Researcher: The target is the polymerase beta nucleotidyltransferase domain-containing protein from Vulcanisaeta.

Target sequence: MAFNEGYVYHSMSREERESLISRIRGILREYGVSLGIVFGSFVDLDEFRDIDIAVYGRGIDLNRVLSLGARLEEVLGIPVDVVSLMDVDPEFRLSILERGIVILEDVDGLYEALVSEALDELYLVRHEEDLVQ

Starting minibinder: QERARITIKTLERFIDIIEKHIESIEEKREEARRRGEDDDDDEELDRSLARLEAILENWREKFEQFLELEQ

Backbone model:
Amino acid sequence: MAFNEGYVYHSMSREERESLISRIRGILREYGVSLGIVFGSFVDLDEFRDIDIAVYGRGIDLNRVLSLGARLEEVLGIPVDVVSLMDVDPEFRLSILERGIVILEDVDGLYEALVSEALDELYLVRHEEDLVQ
Amino acid sequence: QERARITIKTLERFIDIIEKHIESIEEKREEARRRGEDDDDDEELDRSLARLEAILENWREKFEQFLELEQ
């Protein structure tokens, strides 16, 4: 863990980022992830301290999320934060879906289905506010 | 108003994403037919199209409703 360890920012070439994504994808598959998204500073900035990953899949509970994060950090040597898309509020979920990079999608249209669900939740909140007035 | 405007922009972008994905699948299906590959392999493409078209229709209808609320 000598390199990429600590609280300094990391900078990676395109080839290094592609290699990192490939390794992440492989581990996500092992854990039964159906949709995997990398987001946060790794995507948005030239330098990053950690890797944020959002996941969706059958059987992805809290224990699986924690185990996945620990496994990824162990393999990569970089701090990894894993969240389940279904465990975050719809505004944050939509932000991840809009700004993140999809690195794994098992079924065509799964991404769009999840965006649709997040929008439905936001749409319902708006309609409740209109009715309550 | 910020919440409503963000949602409208998001819907426009989302509808565009779905439309482009449908076009891509349709192009794959047309290319396969030109190569003489018009067998059961098209069933996966048809299922993907059906899913995406249903999502698209749903959100086009809701988009029109959002536009009416902004009037």
């Amino acid at each position: 863990m000598a390199f990429n360890e600590g609280y300094v920012y990391h900078s990676m070439s395109r080839e290094e980022r592609e290699s990192l994504i490939s390794r992440i994808r492989g581990i996500l598959r092992e854990y039964g992830v159906s949709l995997g998204i990398v987001f946060g500073s790794f995507v948005d900035l030239d330098e990053f301290r950690d890797i944020d990953i959002a996941v969706y899949g059958r059987g992805i509970d809290l224990n699986r999320v924690l185990s996945l994060g620990a496994r990824l950090e162990e393999v990569l040597g970089i701090p990894v934060d894993v969240v389940s898309l279904m465990d975050v509020d719809p505004e944050f979920r939509l932000s991840i879906l809009e700004r993140g990079i999809v690195i794994l999608e098992d079924v065509d249209g799964l991404y769009e289905a999840l965006v649709s669900e997040a929008l439905d939740e936001l749409y319902l909140v708006r309609h409740e506010e209109d009715l309550v007035q | 108003q910020e919440r409503a405007r963000i949602t409208i922009k998001t819907l426009e972008r989302f509808i565009d994403i779905i439309e482009k994905h449908i076009e891509s699948i349709e192009e794959k299906r047309e290319e396969a037919r030109r190569r003489g590959e018009d067998d059961d392999d098209d069933e996966e493409l048809d299922r993907s199209l059906a899913r995406l078209e249903a999502i698209l229709e749903n959100w086009r209808e809701k988009f029109e409703q959002f536009l009416e609320l902004e009037q």

Modeller: Every structure and binding outcome here is computed, not measured.

Researcher: If p.Arg13Glu and p.Leu69Met went into the binder, would the complex be more or less stable?

Modeller: Less stable, by prediction, with no reliable placement of the binder. Arg13, in its first helix, forms a salt bridge with target Glu98, while Leu69, in its second, has no steady contact. Glutamate facing glutamate plausibly repels, but the trial doesn't separate the mutations.

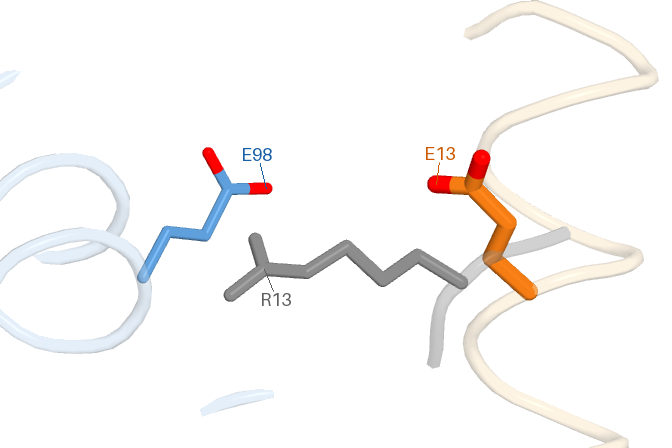
Position of p.Arg13Glu by target Glu98, with the old side chain gray, the new orange and target residues blue. The close-ups each come from a single predicted structure, whose polar contacts are dashed; the discussion ignores those that don't recur across predictions.

Researcher: Does p.His21Asn weaken the interaction?

Modeller: Yes, predicted binding weakens and the pose becomes uncertain. His21, in the first helix, rests against target Asp108 and hydrogen-bonds to Glu112. Asparagine may be too short to do both.

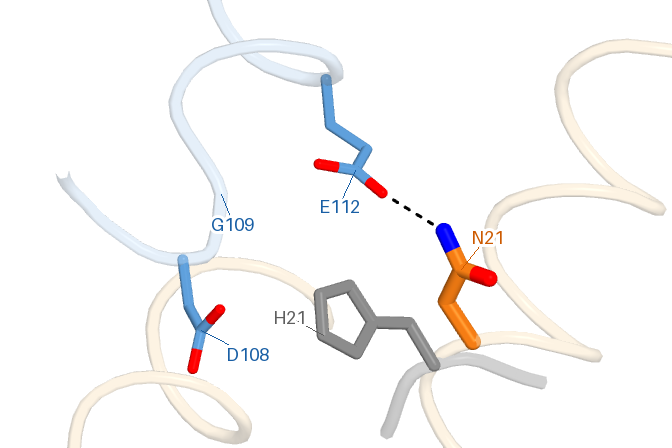
Position of p.His21Asn by target Asp108, Gly109 and Glu112.

Researcher: How do p.Arg3Pro and p.Gln65Glu alter recognition of the target?

Modeller: Predicted recognition is about unchanged, so neither is kept. Binder position 3, in the N-terminal loop, goes from grazing target Val125 to grazing Glu91. Position 65, in the second helix, loses its hydrogen bond to target Tyr123, which therefore looks dispensable.

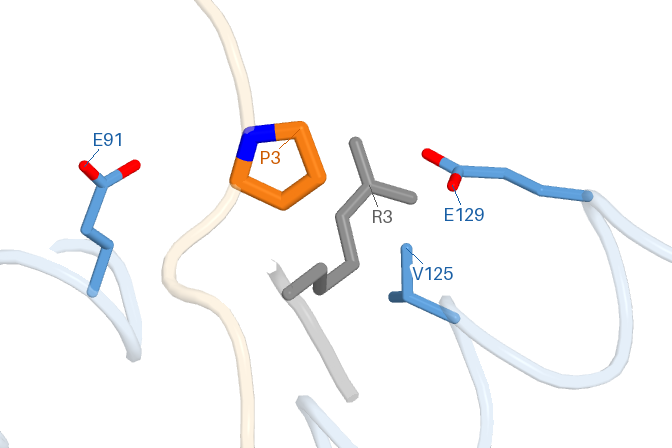
Position of p.Arg3Pro with target Glu91, Val125 and Glu129, the old binder overlaid on the new pose.

Researcher: Would p.Gln1Ser with p.Arg5Lys make the complex more or less stable?

Modeller: More stable, as modelled, and this becomes the incumbent. Neither loop residue had a steady contact, and now Ser1 merely brushes target Glu129. However, the backbone of binder Ile6 gains a hydrogen bond to target Arg126, so the pair may help the loop settle.

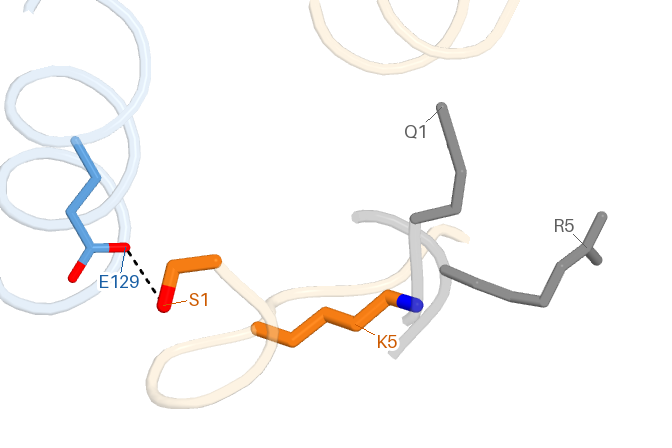
Positions of p.Gln1Ser and p.Arg5Lys with target Glu129, the old binder overlaid on the new pose.

Researcher: Do p.Phe14Met and p.His21Arg weaken the interaction?

Modeller: Yes, greatly, in the prediction, leaving no dependable pose. Phe14, in the first helix, lies against target Glu112, Val115, Ser116 and Leu119, and His21 meets Asp108 and Glu112. Flexible chains may replace these rings poorly, though either mutation could be responsible.

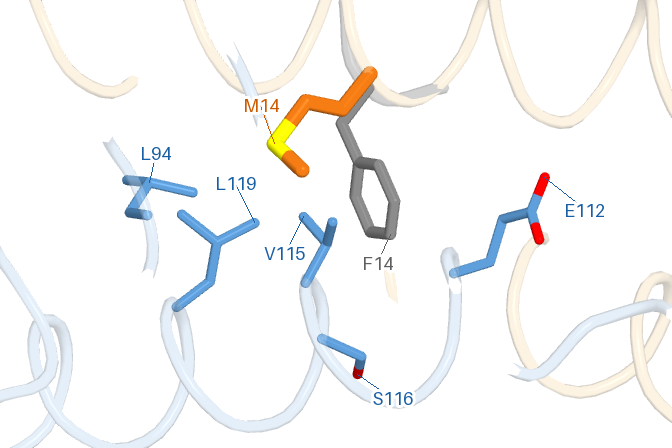
Position of p.Phe14Met, overlaid on the earlier pose, with target Leu94, Glu112, Val115, Ser116 and Leu119.

Researcher: What do p.Ile55Met and p.Leu69Glu do to recognition?

Modeller: It is predicted to worsen. In the second helix, Met55 keeps isoleucine's contacts with target Glu112 and Ala113 and adds Ser116, while position 69 still only skims the surface. Elsewhere, binder Ile6 loses its bond to target Arg126, and binder Leu52 leaves target Gly109. Those losses may outweigh the added reach.

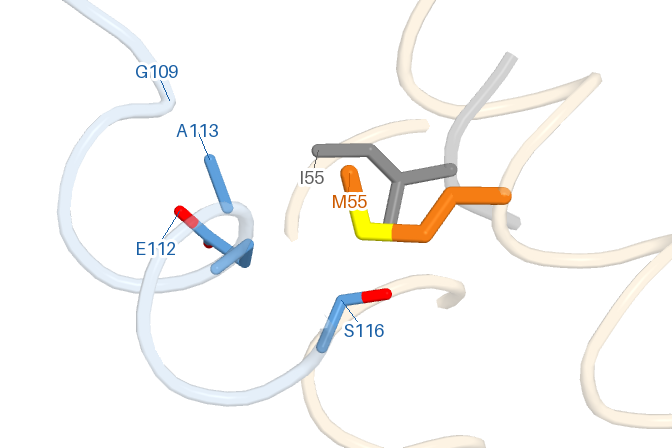
Position of p.Ile55Met by target Gly109, Glu112, Ala113 and Ser116.

Researcher: Would the complex be more or less stable with p.His21Tyr?

Modeller: Far less stable, by prediction, and the binder has no convincing position. Tyrosine offers a ring and a hydroxyl but is longer than histidine. Given the asparagine result, the site beside target Asp108 and Glu112 seems to need histidine's particular geometry.

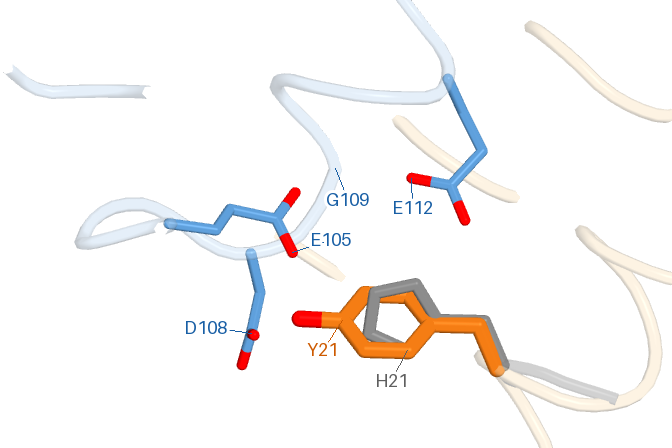
Position of p.His21Tyr, overlaid on the earlier pose, with target Glu105, Asp108, Gly109 and Glu112.

Researcher: Does p.Ile55Lys weaken the interaction?

Modeller: Yes, predicted binding drops sharply, and no trustworthy pose remains. Lysine might seem a natural partner for target Glu112, but Ile55 sits against that residue and Ala113. The spot probably needs compact nonpolar packing more than a charge.

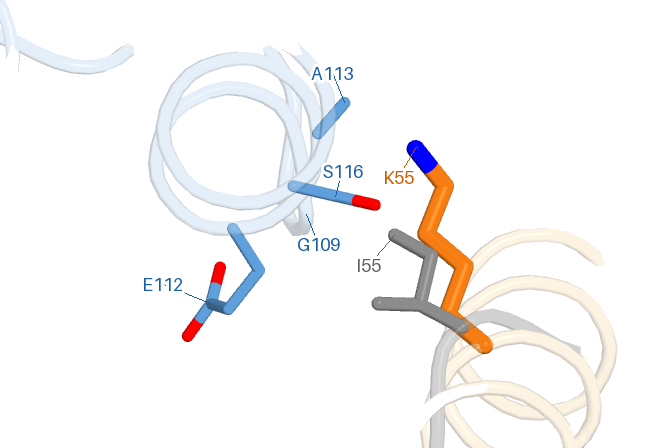
Position of p.Ile55Lys, overlaid on the earlier pose, with target Gly109, Glu112, Ala113 and Ser116.

Researcher: How does recognition respond to p.Ser1Gly with p.Phe14Leu?

Modeller: It worsens in the model. Gly1 no longer brushes target Glu129. The pose shifts, with Leu14 keeping target Val115 and gaining Glu98 but leaving Glu112, Ser116 and Leu119. Binder Ile6 also loses target Leu119, Tyr123 and Arg126. Leucine may underfill the ring's space, though it isn't tested alone.

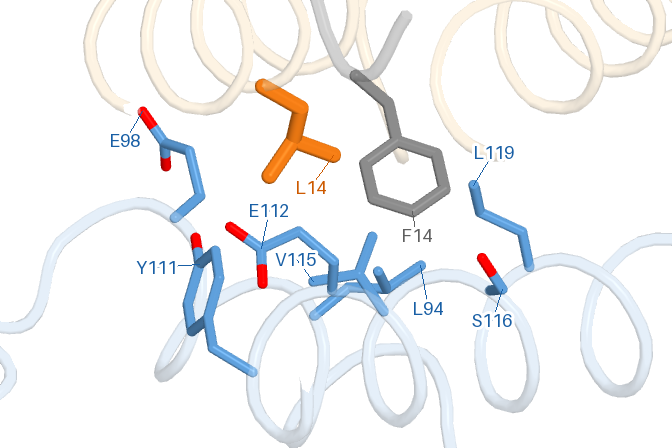
Position of p.Phe14Leu among target residues including Glu98, Glu112, Val115 and Leu119.

Researcher: Would p.Ala4Val and p.Glu70Asn leave the complex more or less stable?

Modeller: Much less stable, as computed, with the placement unresolved. Ala4, in the loop, lightly touches target Leu122, Val125 and Arg126. Glu70, ending the second helix, forms a salt bridge with that arginine, which neutral asparagine cannot do. Crowding by valine could also contribute.

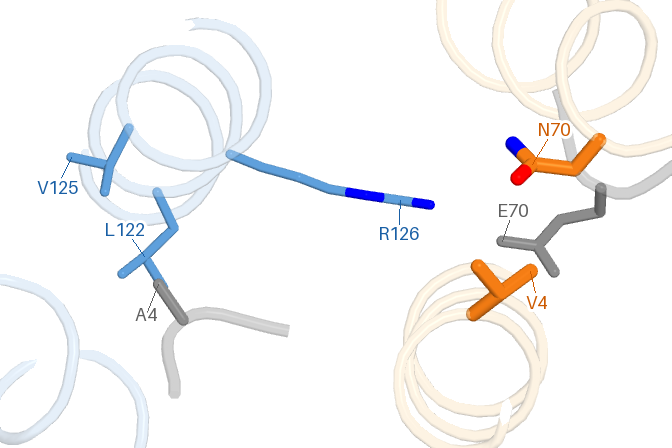
Positions of p.Ala4Val and p.Glu70Asn, overlaid on the earlier pose, with target Leu122, Val125 and Arg126.

Researcher: Is the interaction weakened by p.Ile17Leu with p.Glu70Met?

Modeller: Yes, severely, according to the prediction, which finds no firm pose. Ile17, in the first helix, only grazes target Tyr111 and Glu112. Losing the charge opposite target Arg126 is the likelier cause, but that is an inference.

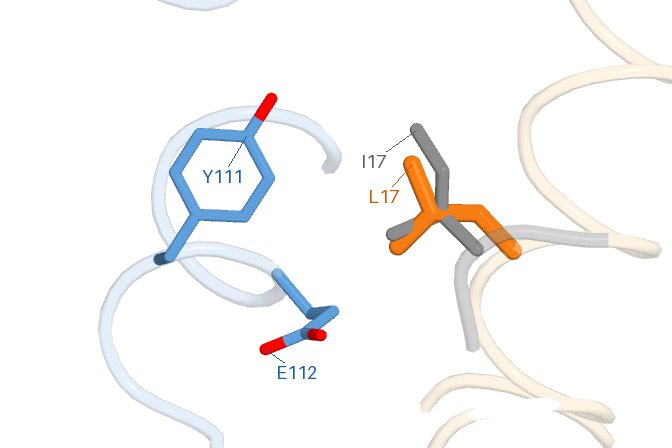
Position of p.Ile17Leu by target Tyr111 and Glu112.

Researcher: How does p.Arg13His alter recognition?

Modeller: Predicted recognition worsens. Histidine, shorter and mostly neutral, loses the salt bridge with target Glu98 and finds no steady partner. Binder Arg3 gains a bridge to target Glu129, but the Ile6 backbone lets go of target Arg126.

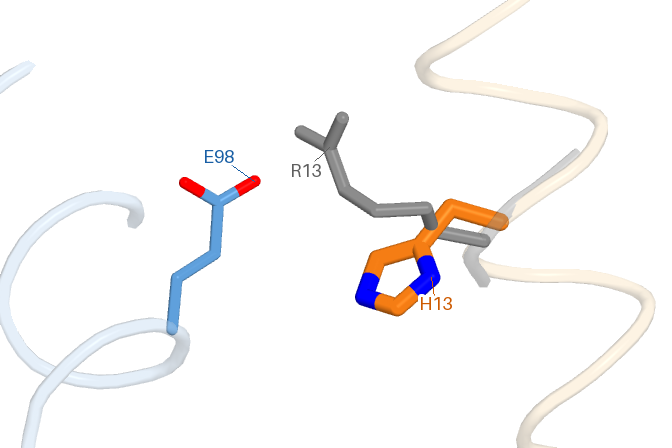
Position of p.Arg13His by target Glu98.

Researcher: With p.Glu70Leu, is the complex more or less stable?

Modeller: Far less stable, in the model, and without a reliable pose. This isolates position 70. All three replacements remove the negative charge facing target Arg126, suggesting that this incumbent leans heavily on the salt bridge.

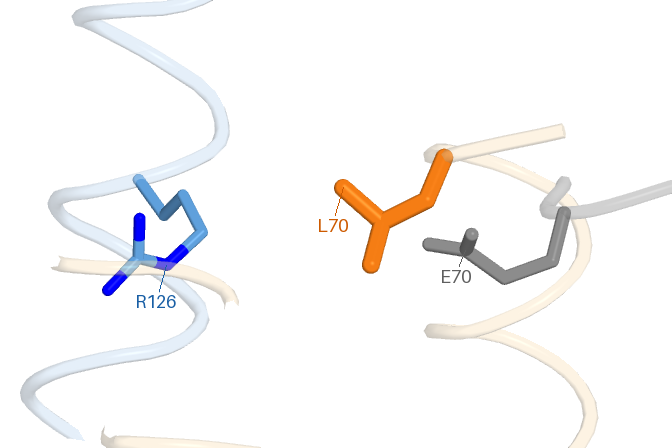
Position of p.Glu70Leu by target Arg126.

Researcher: Do p.Phe14Leu and p.Ile55Asn weaken the interaction?

Modeller: Yes, the predicted loss is large, and the binder can't be placed with confidence. Both original residues press on target Glu112, one from each helix. Shrinking one and making the other polar probably strips packing from both sides.

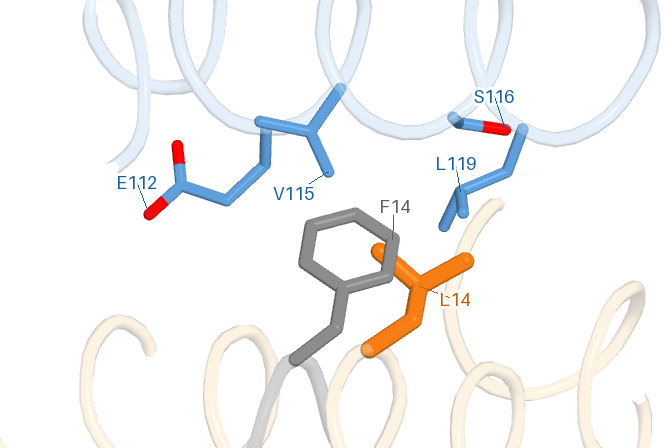
Position of p.Phe14Leu by target Glu112, Val115, Ser116 and Leu119.

Researcher: What happens to recognition with p.Arg13Val?

Modeller: It is predicted to worsen greatly, with no settled pose. Valine has neither the charge nor the length to pair with target Glu98. Like glutamate and histidine, it points to a preference for a long, positive side chain.

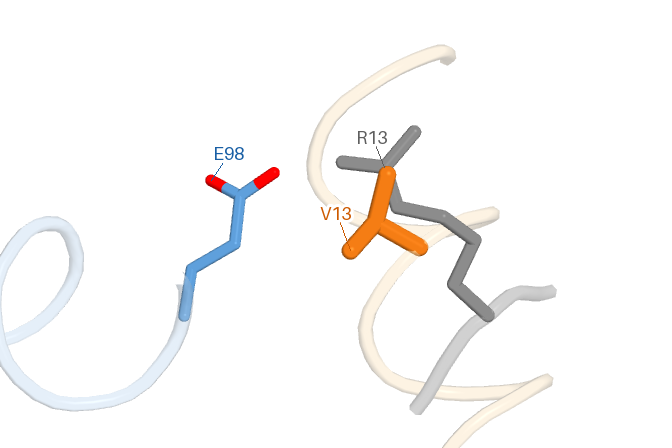
Position of p.Arg13Val by target Glu98.

Researcher: Would p.Leu52Met and p.Gln65Met give a more or less stable complex?

Modeller: More stable, by prediction, making this the new incumbent. In the second helix, Met52 keeps target Glu112 but leaves Gly109, and Met65 packs against target Tyr123 where glutamine hydrogen-bonded. Methionine plausibly suits that ring, but neither mutation can claim the gain alone.

The pose also shifts. Binder Thr10 now touches and hydrogen-bonds to target Glu98, and binder Phe14 lies against target Leu94, Leu97, Glu98 and Val115. Binder Ile6 loses its packing on target Leu119, Leu122 and Tyr123.

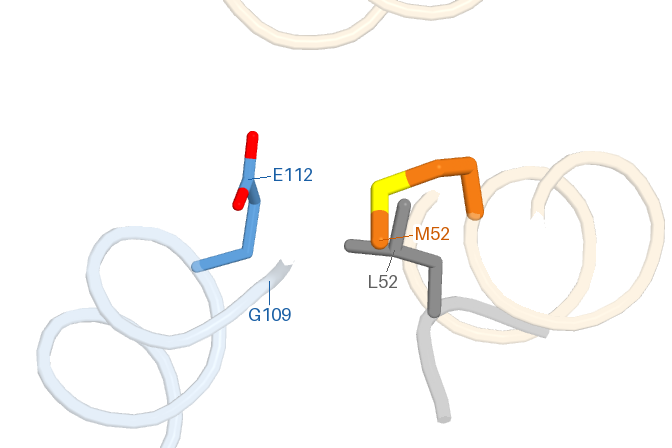
Position of p.Leu52Met by target Gly109 and Glu112.

Researcher: Does p.Lys62Arg with p.Phe66Leu weaken the interaction?

Modeller: Yes, modelled binding falls steeply. Both sit in the second helix. Arg62 keeps lysine's salt bridge with target Asp120 but not its packing on Leu119. Leu66 retains target Tyr123 but loses Leu119 and Leu122. These conservative-looking swaps seem to uncover a hydrophobic patch together.

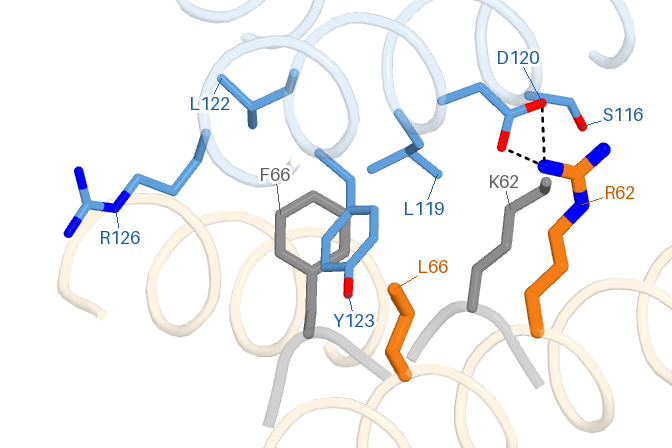
Positions of p.Lys62Arg and p.Phe66Leu among target residues including Leu119, Asp120, Leu122 and Tyr123.

Researcher: How do p.Lys5Tyr and p.Phe14Leu alter recognition?

Modeller: For the worse, the prediction says. Binder position 5 has no steady contact before or after. Leu14 holds target Glu98 and Val115 but loses Leu94 and Leu97, and binder Thr10 drops its hydrogen bond to target Glu98. The larger ring again appears preferable, now in the shifted pose.

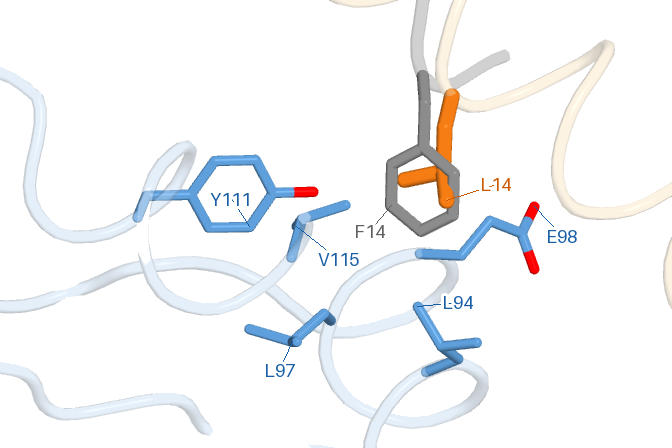
Position of p.Phe14Leu by target Leu94, Leu97, Glu98, Tyr111 and Val115.

Researcher: If p.Ile6Val went in, would the complex be more or less stable?

Modeller: More stable, as modelled, so it is kept. The incumbent's Ile6 has no steady contact, whereas Val6 nestles against target Leu94 and Leu122, its backbone hydrogen-bonding to Arg126. The smaller side chain may let the loop sit closer. At target Glu98, binder Arg13 regains its salt bridge, though close to the target's like-charged Arg99, while binder Thr10 loses its hydrogen bond.

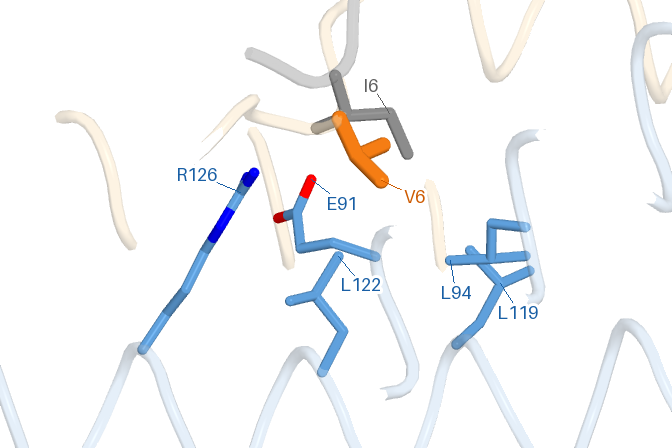
Position of p.Ile6Val by target Glu91, Leu94, Leu119, Leu122 and Arg126.

Researcher: Which design is best overall?

Modeller: This one, carrying p.Gln1Ser, p.Arg5Lys, p.Ile6Val, p.Leu52Met and p.Gln65Met. It is predicted to bind far better than the starting design, with a confidently modelled interface.

Final sequence: SERAKVTIKTLERFIDIIEKHIESIEEKREEARRRGEDDDDDEELDRSLARMEAILENWREKFEMFLELEQ

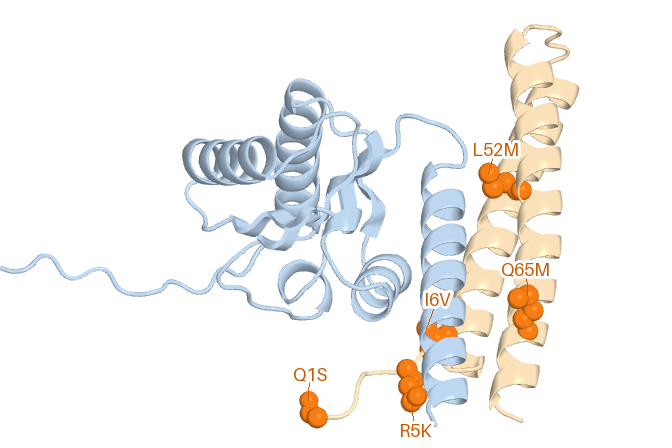
The final complex, target pale blue and binder pale orange, with side chains that differ from the start as orange spheres.

Researcher: What does this target want from a binder?

Modeller: The predictions favor nonpolar cover for its helices. Binder Phe14 supplies a large ring against target Leu94, Leu97 and Val115, and Phe66 another against Leu119, Leu122 and Tyr123, with binder Met65 and Leu69 also on that tyrosine. Compact Val6 suits the loop. Binder Met52, Ile55 and Trp59 gather around target Glu112, and the tryptophan, never varied, also hydrogen-bonds to target Ser116.

They also favor well-fitted partners for the target's acids: binder Arg13 for Glu98, His21 for Glu112, Lys62 for Asp120, and the untested Ser48 and Arg51 for Asp108. Binder Glu70 matters in the earlier pose, although its bridge to target Arg126 is not among the final contacts.

They argue against replacing Arg13 or His21, neutralising Glu70, or putting lysine or asparagine at position 55. Shrinking either phenylalanine also looks costly, though that evidence comes only from paired mutations.